# Changing a nanobody against a DUF192 domain-containing protein

The target is a DUF192 domain-containing protein, with the sequence: MDAPPVLPLPQQLPLTAQWCIKPQLCIALEVAQSAEQQRLGLMQRPPLPPLRGMWFPFKNPRPLRFWMLNTLAPLDMIFVLGKTVVAIQPRVPVCPGLPCPSYGPRQLADGVVELAAGEAERLGIRAGDAVKISTVP

The starting nanobody, numbered sequentially like the target, is: EVQLVESGGGLVQPGGSLRLSCAASDYIFRRSFFGWYRQAPGKGREFVAAILFNGRTNYADSVKGRFTISRDNSKNTVYLQMNSLRAEDTAVYYCAAHPWRIATDSYWGQGTQVTVSS

Structure prediction before any mutation:
């Protein structure tokens, strides 16, 4: 009598933030602000275009390990602490099913930016870089 | 608040069967993928089986063909049917509810003991 299992629809969030790595070069960001938005993230999404990402802010530094369960495209994971890049996990592959590897820095983090795989390298983003994320009207 | 409740463990002879249950709140059940894990004395916790929303399942090699994971959406419950039990299956079995992107936010039950002895 059980309903068949269904996956939740992929979420699409408004592009309400940006990270300008140079004055004329900005990454447009969807913001996963709520716990539910953060749990869904980019799962079930097709590959992101260039200069597009998702920002996951956390109010306090915490242990963070992300995995690629139920994702369709590889991603770059950029871990942030105190508005500074503290780790980059490039070209993280999708996970076909549990158990999945998890990814994260040894130190605490208070945010993650996810980009399409390879974008961190193309844009020259490195550990130690400033993260200047601002609201877009 | 108690988020996951395992039950169904016990003492069983080799070759016997048990069915473990993991009851979850509606909130957790609708938002999670589920796995069973086990921990034998003096060893680390190891993966046993998982079930995704789409019904796809995955098993550790050591239990393939003997264990079956399933879910009952009307009861917010995940099951582990364990057949052809062996002494090496003796462990505390844990149900885990995994969020989709943040591995560190997983919920864990308190565990249920399974003992296989002759």
């Amino acid at each position: 009598m059980d309903a068949p299992p269904v996956l939740p629809l992929p979420q699409q969030l408004p592009l309400t933030a940006q990270w300008c790595i140079k004055p004329q070069l900005c990454i447009a960001l969807e913001v996963a602000q709520s716990a539910e938005q953060q749990r869904l993230g980019l799962m079930q999404r097709p590959p992101l275009p260039p200069l597009r990402g998702m920002w996951f802010p956390f109010k306090n530094p915490r242990p963070l390990r992300f995995w690629m369960l139920n994702t369709l495209a590889p991603l770059d994971m950029i871990f942030v602490l105190g508005k500074t890049v503290v780790a980059i996990q490039p070209r993280v592959p999708v996970c076909p099913g549990l158990p999945c590897p998890s990814y994260g820095p040894r130190q605490l983090a208070d945010g993650v930016v996810e980009l399409a795989a390879g974008e961190a390298e193309r844009l020259g983003i490195r550990a130690g870089d400033a993260v200047k994320i601002s609201t877009v009207p | 608040e108690v988020q996951l409740v395992e039950s169904g463990g016990g003492l069983v002879q080799p070759g016997g069967s048990l069915r473990l249950s993991c009851a979850a709140s509606d909130y957790i059940f609708r938002r999670s993928f589920f796995g069973w894990y086990r921990q034998a004395p003096g060893k680390g916790r190891e993966f046993v089986a998982a079930i995704l929303f789409n019904g796809r399942t995955n098993y550790a090699d050591s239990v393939k063909g003997r264990f079956t994971i399933s879910r009952d959406n009307s009861k917010n419950t995940v099951y582990l049917q364990m057949n052809s039990l062996r002494a090496e299956d003796t462990a505390v079995y844990y149900c885990a509810a995994h969020p989709w992107r943040i591995a560190t936010d997983s919920y864990w039950g308190q565990g249920t003991q399974v003992t296989v002895s002759s």

All structures and binding effects described here are computed predictions, not laboratory measurements.

## 1. Asn58Gly + Arg101Ile

Binder Asn58, in CDR2, hydrogen-bonds to the backbone of target Leu98. Arg101, in CDR3, bonds to the backbone of target Arg39 and Trp67 and forms a salt bridge with Glu114. Introduced into the starting design, these changes produce a large predicted loss in binding. No reliable pose emerges, perhaps because neither replacement can make side-chain hydrogen bonds.

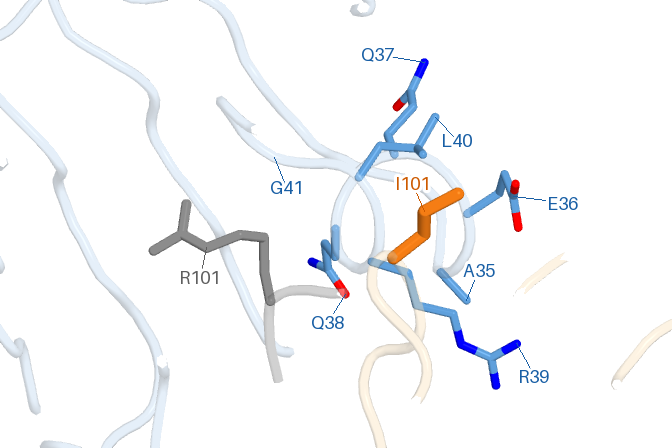
Arg101Ile, laid onto the earlier pose near target Gln38, Arg39 and Leu40, with the old side chain gray, the new one orange and target residues blue. Only one of the repeated predictions is pictured each time, with dashes for its possible hydrogen bonds; the discussion ignores those that don't recur across predictions.

## 2. Pro99Ser + Arg101Glu

In CDR3, Pro99 rests against target Arg39, while Arg101 pairs with target Glu114. What follows from changing both is a predicted impairment of binding. The pose is uncertain, but glutamate would plausibly be repelled by Glu114, and serine may loosen the loop.

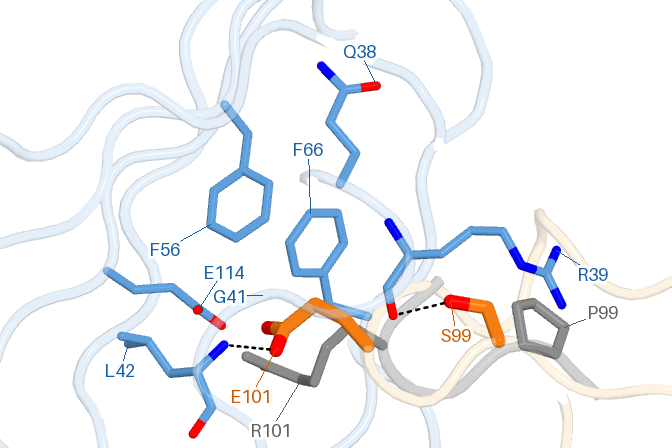
Pro99Ser + Arg101Glu near target Arg39, Phe66 and Glu114.

## 3. Phe33Val + Trp100Tyr

Phe33, in CDR1, touches target Leu7, Leu69 and Asn70; Trp100, in CDR3, lies against target Pro8, Arg39, Leu40 and Met43. The predicted affinity conferred by this pair exceeds that of the starting design, and the variant becomes the current lead. Val33 meets target Leu69 and Leu98, while Tyr100 retains Arg39 and the backbone bond to Trp67. Smaller side chains may let the loops settle, since binder Arg101 now reaches target Met43 and Phe66, but neither change can be credited alone.

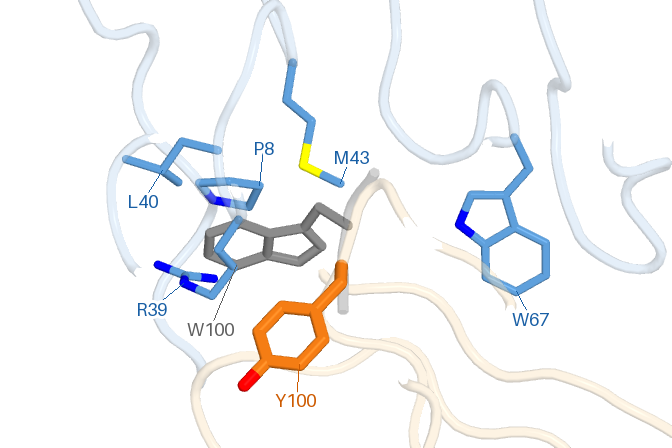
Trp100Tyr beside target Pro8, Arg39, Leu40, Met43 and Trp67.

## 4. Arg101Leu + Ile102Leu

Binder Arg101 holds target Trp67 and Glu114, and Ile102 sits against target Phe58, Leu64 and Phe66. When both become leucine, contact with the target should weaken sharply relative to the current lead. The complex cannot be modelled with confidence. Losing arginine's polar bonds seems likelier to matter than the modest reshaping at 102.

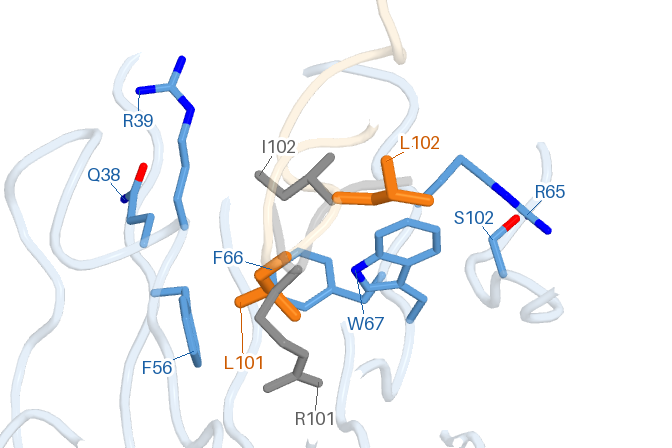
Arg101Leu + Ile102Leu near target Arg39, Phe66 and Trp67.

## 5. Val33Ile + Phe34Thr

In CDR1, Val33 contacts target Leu69 and Leu98, and Phe34 only grazes Leu98. Introduced into the current lead, the changes produce a predicted gain in binding and are carried forward. Ile33 keeps the same partners, whereas Thr34 makes no lasting contact. Isoleucine's extra carbon may fill the space between the leucines better, although its effect is not isolated.

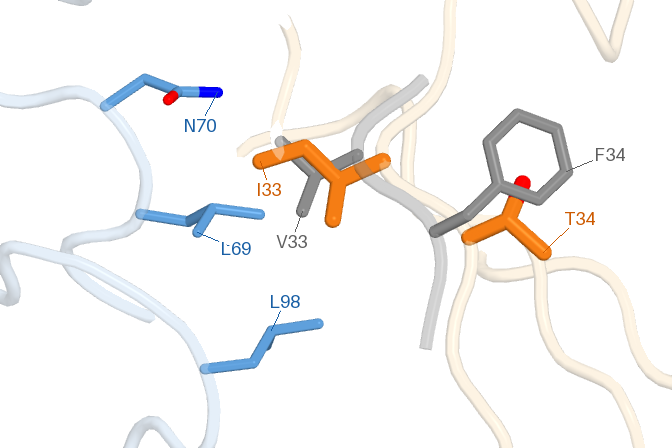
Val33Ile + Phe34Thr near target Leu69, Asn70 and Leu98.

## 6. Asp26Thr + Thr104Leu

Asp26, in CDR1, has no stable partner, while Thr104, in CDR3, hydrogen-bonds to the backbone of target Arg65. The predicted consequence of changing them is impaired binding compared with the current lead. Thr26 remains unengaged, and Leu104 touches target Pro63 and Arg65 without that bond. The missing hydroxyl may be responsible, though binder Arg30 also loses its backbone bond to target Val6.

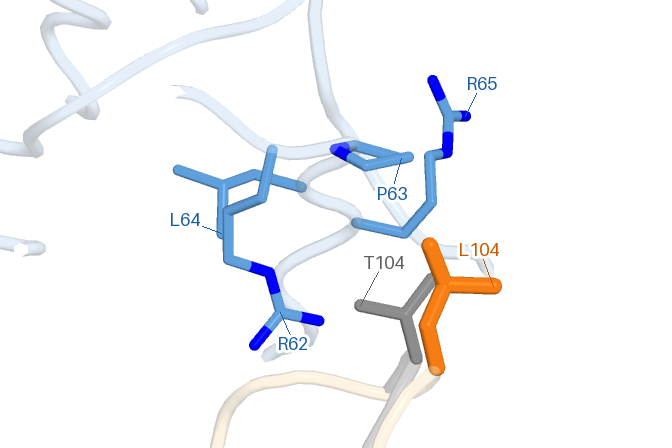
Thr104Leu beside target Pro63, Leu64 and Arg65.

## 7. Arg31Tyr + Ser106Val

In the current lead, CDR1 Arg31 forms a salt bridge with target Glu36 but also lies near the like-charged Arg39; CDR3 Ser106 brushes target Trp67. The variant's predicted affinity trails that of the lead. Tyr31 lies against target Glu36, Arg39 and Leu40, and Val106 stays peripheral. Removing the repulsion apparently fails to repay the lost salt bridge and lost contacts with target Pro5 and Val6.

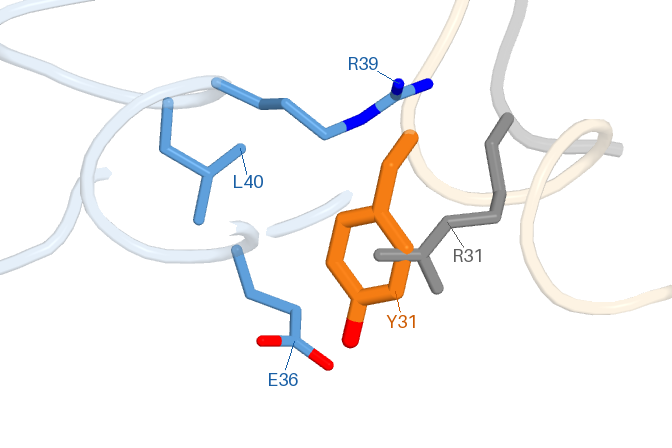
Arg31Tyr beside target Glu36, Arg39 and Leu40.

## 8. Phe29Leu + Tyr100His

Phe29, in CDR1, touches target Pro5, and Tyr100 contacts target Arg39 and Trp67. With both changes applied, binding should be much weaker than in the current lead. His100 preserves tyrosine's contacts, but Leu29 disengages, and binder Arg30 and Phe53 release target Val6 and Pro5, respectively. A looser hold on the target's N-terminal segment may contribute, as may histidine's smaller, more polar ring.

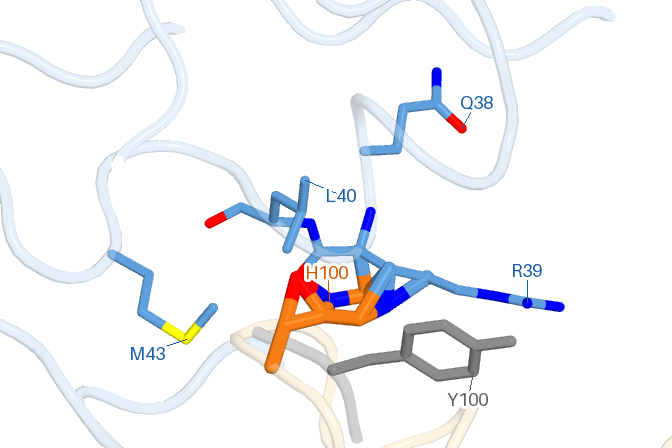
Tyr100His near target Arg39, Leu40 and Met43.

## 9. Arg30Val + Phe53Met

Arg30, in CDR1, bonds to the backbone of target Ala3 and Val6, while Phe53, in CDR2, covers target Pro5 through Pro8 and Asn70. Introduced into the current lead, these changes produce a large predicted loss. Val30 merely touches Pro5, and Met53 gives up Pro5 and Val6. The N-terminal segment seems to favor a long hydrogen-bond donor and a broad ring, and neither replacement offers these.

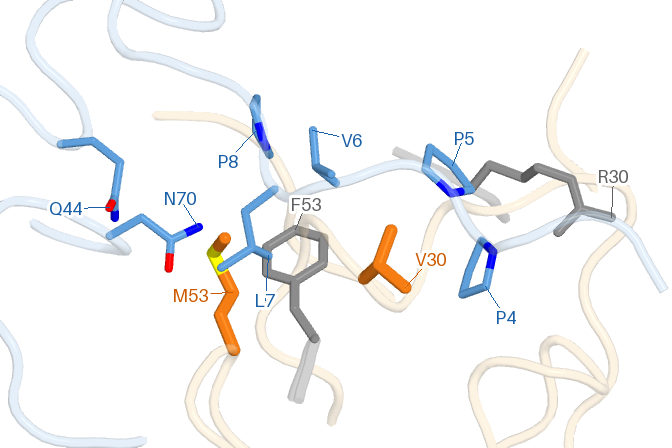
Arg30Val + Phe53Met along target Pro4 to Pro8 and Asn70.

## 10. Ser32Phe + Thr34Phe

In CDR1, Ser32 scarcely reaches target Pro5, and Thr34 has no consistent contact. What follows from making both phenylalanine is a predicted enhancement of binding, and this variant becomes the current lead. Phe32 lies against target Arg39, possibly through a cation–π interaction, and binder Arg30 gains contacts with target Pro4 and Val6. The restored Phe34 stays off the interface, so Phe32 is the likelier contributor, though an indirect effect remains possible.

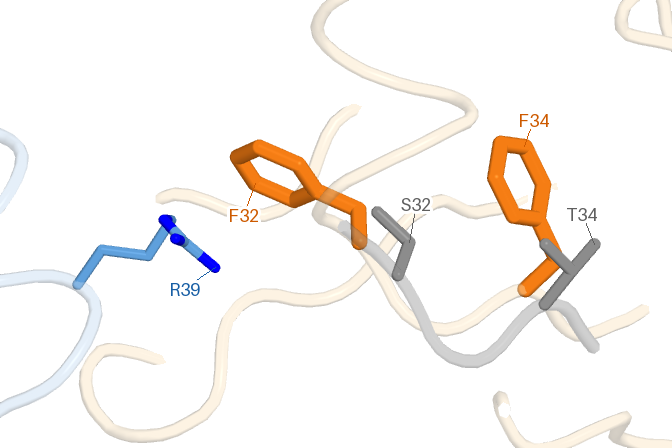
Ser32Phe + Thr34Phe with target Arg39.

## 11. Arg101Lys + Ile102Tyr

Binder Arg101 engages target Trp67, Thr71 and Glu114, while Ile102 nestles against target Gln38, Phe58 and Phe66. The predicted affinity conferred by these changes falls far below that of the current lead. Lys101 keeps the salt bridge and Trp67 bonds, Tyr102 loses Gln38, and binder Arg30 releases the target's N-terminal segment. Positive charge at 101 may be insufficient without arginine's shape, or tyrosine may be too bulky at 102.

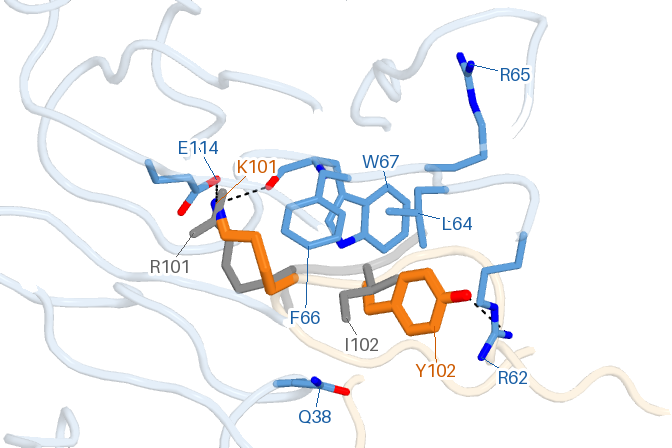
Arg101Lys + Ile102Tyr near target Gln38, Phe66, Trp67 and Glu114.

## 12. Phe32Leu + Tyr100Lys

Binder Phe32 rests on target Arg39, and Tyr100 now sits among target Pro8, Leu40, Met43, Leu69 and Asn70. When both rings are replaced, contact should weaken greatly against the current lead. No dependable pose is obtained. Lysine would bring a positive charge into largely nonpolar surroundings near Arg39, which may be costly.

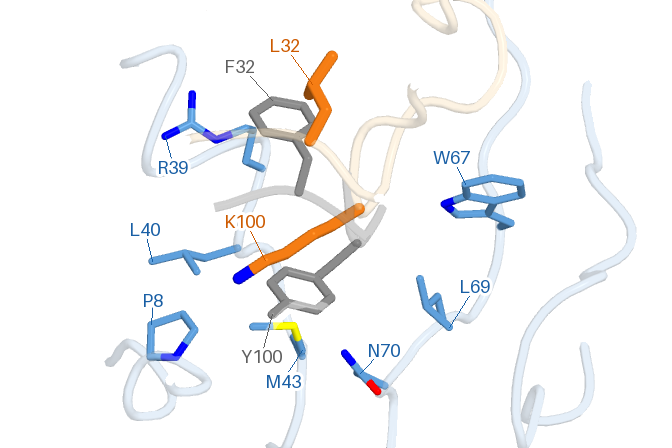
Phe32Leu + Tyr100Lys near target Arg39, Leu40, Met43 and Leu69.

## 13. Arg30Phe + Arg101Tyr

Binder Arg30 holds target Ala3, Pro4 and Val6, and Arg101 pairs with target Glu114. Introduced into the current lead, the aromatic replacements produce a large predicted loss in binding. Phe30 finds no stable partner. Tyr101 packs widely, including against target Leu42, Phe56 and Phe66, and hydrogen-bonds to Glu114. That packing apparently cannot offset losing both the salt bridge and the N-terminal contacts.

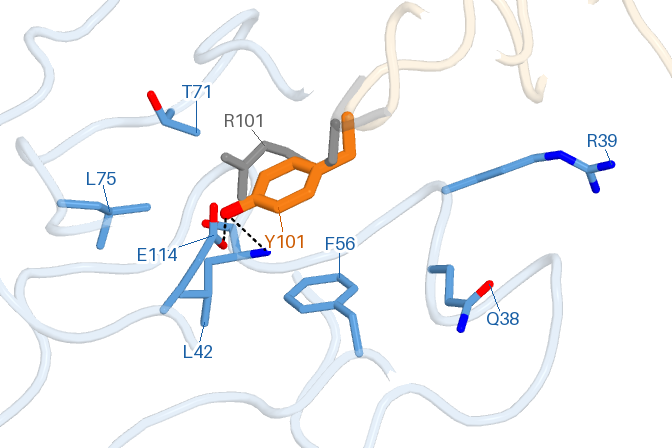
Arg101Tyr among target Arg39, Leu42, Phe56 and Glu114.

## 14. Arg101Ile + Thr104Val

The side chains of binder Arg101 and Thr104 bond to the backbone of target Trp67 and Arg65, respectively. Changing both brings a severe predicted impairment relative to the current lead. No trustworthy pose results. Valine resembles threonine in shape but lacks its hydroxyl; however, Arg101Ile also accompanied a large loss in variant 1 and could suffice here.

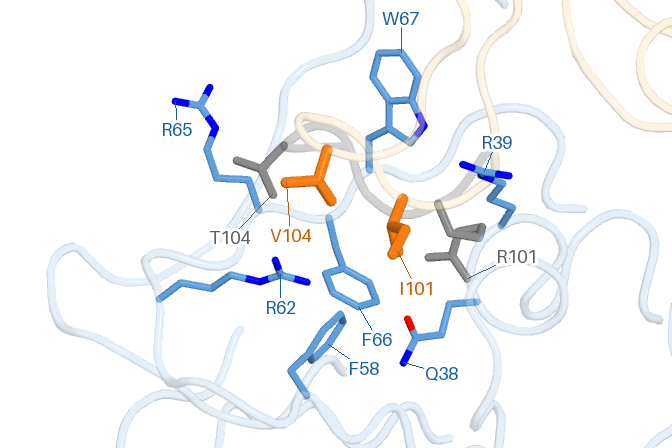
Arg101Ile + Thr104Val near target Arg65, Phe66 and Trp67.

## 15. Asn58Leu + Pro99Gly

Binder Asn58 bonds to the backbone of target Leu98, and the backbone of binder Pro99 bonds to target Trp67. The variant's predicted affinity trails that of the current lead. Leu58 trades its hydrogen bond for packing against target Gly97 and Leu98. Gly99 keeps its bond, but binder Asp105 parts from target Arg62. A more flexible CDR3 or the lost asparagine bond could explain the decline.

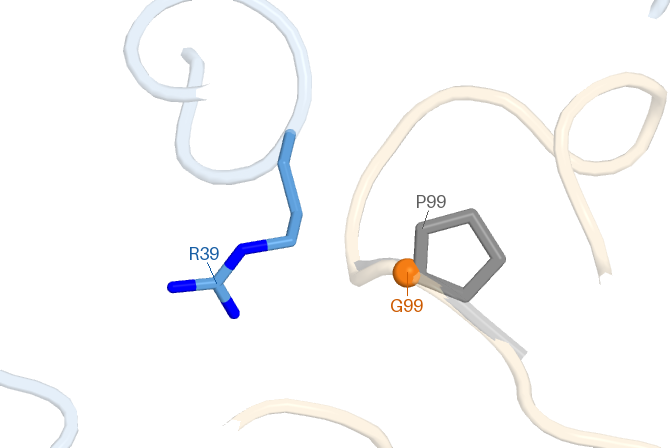
Pro99Gly beside target Arg39.

## 16. Asp105Ser + Ser106Gly

Toward the end of CDR3, Asp105 forms a salt bridge with target Arg62, and Ser106 lightly touches target Trp67. When both are shortened, binding should be weaker than in the current lead. Neither new residue holds a contact, and binder Thr104 leaves target Leu64. The salt bridge probably helps secure this end of the loop.

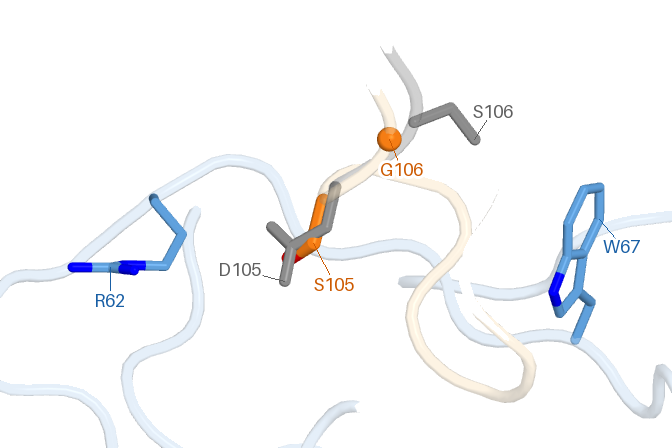
Asp105Ser + Ser106Gly near target Arg62 and Trp67.

## 17. Asp26Thr + Tyr100Asp

Binder Asp26 just reaches target Ala3, while Tyr100 occupies the patch around target Leu40, Met43 and Leu69. Introduced into the current lead, these changes produce a predicted loss in binding. Thr26 has no steady partner. Asp100 gains a salt bridge with target Arg39 and a hydrogen bond to Asn70, but abandons Pro8, Leu40 and Leu69. Nonpolar coverage may matter more here, although binder Arg30 also loses backbone bonds, as it did alongside Asp26Thr in variant 6.

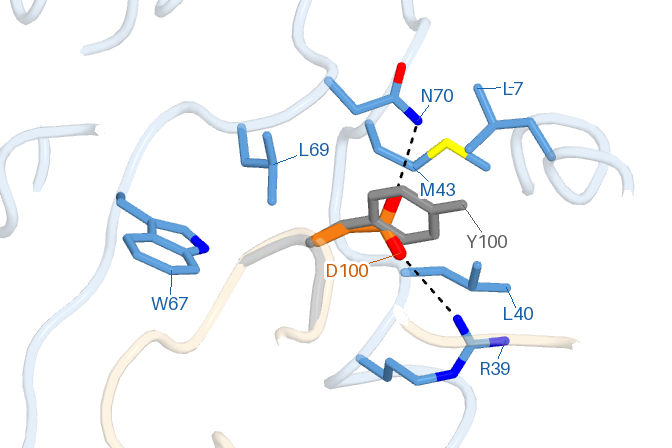
Tyr100Asp among target Arg39, Met43, Trp67 and Asn70.

## 18. Phe53Pro + Pro99Tyr

Binder Phe53 spans target Pro5, Leu7 and Pro8, and binder Pro99 makes a backbone bond to target Trp67. The predicted result of changing both is a large impairment relative to the current lead. Pro53 loses Pro8, while Tyr99 touches target Arg39 but forfeits the Trp67 bond. Moving proline's backbone constraint from CDR3 to CDR2 may distort both loops.

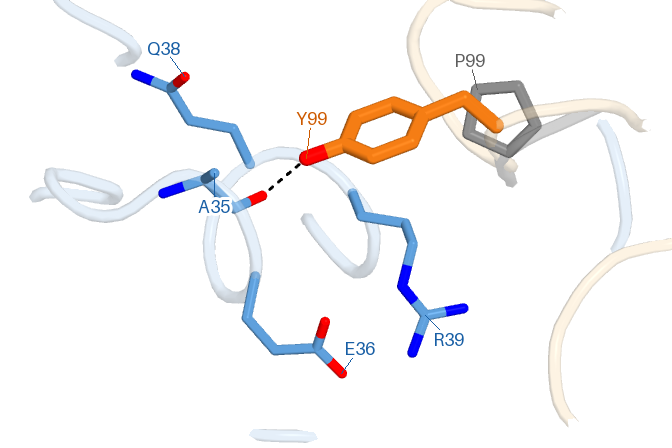
Pro99Tyr near target Glu36, Gln38 and Arg39.

## What the predictions favor

The best design is variant 10, which differs from the start by Ser32Phe + Phe33Ile + Trp100Tyr. It has a confidently modelled interface and far better predicted binding.

Its sequence is: EVQLVESGGGLVQPGGSLRLSCAASDYIFRRFIFGWYRQAPGKGREFVAAILFNGRTNYADSVKGRFTISRDNSKNTVYLQMNSLRAEDTAVYYCAAHPYRIATDSYWGQGTQVTVSS

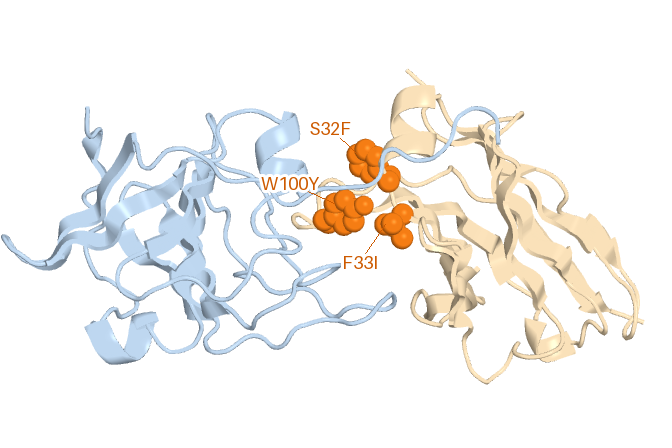
The final complex, with the target pale blue, the binder pale orange and side chains that differ from the start as orange spheres.

Because changes came in pairs, preferences at single positions are inferences. The predictions favor a CDR3 that hydrogen-bonds along target Arg65 to Trp67, with Pro99 shaping the loop, Tyr100 covering target Leu40, Met43 and Leu69, and Arg101 reaching target Glu114. Aliphatic Ile102 suits target Phe58 and Phe66, the Thr104 hydroxyl suits the Arg65 backbone, and acidic Asp105 complements Arg62.

Outside CDR3, they favor Arg30 and aromatic Phe53 holding the target's N-terminal segment, Arg31 and Phe32 beside target Arg39, Ile33 between target Leu69 and Leu98, and Asn58 bonding to the Leu98 backbone.

They disfavor replacing binder Arg101, even with lysine, exchanging Pro99, placing charged or small polar residues at 100, and trading backbone-directed hydrogen bonds for nonpolar bulk.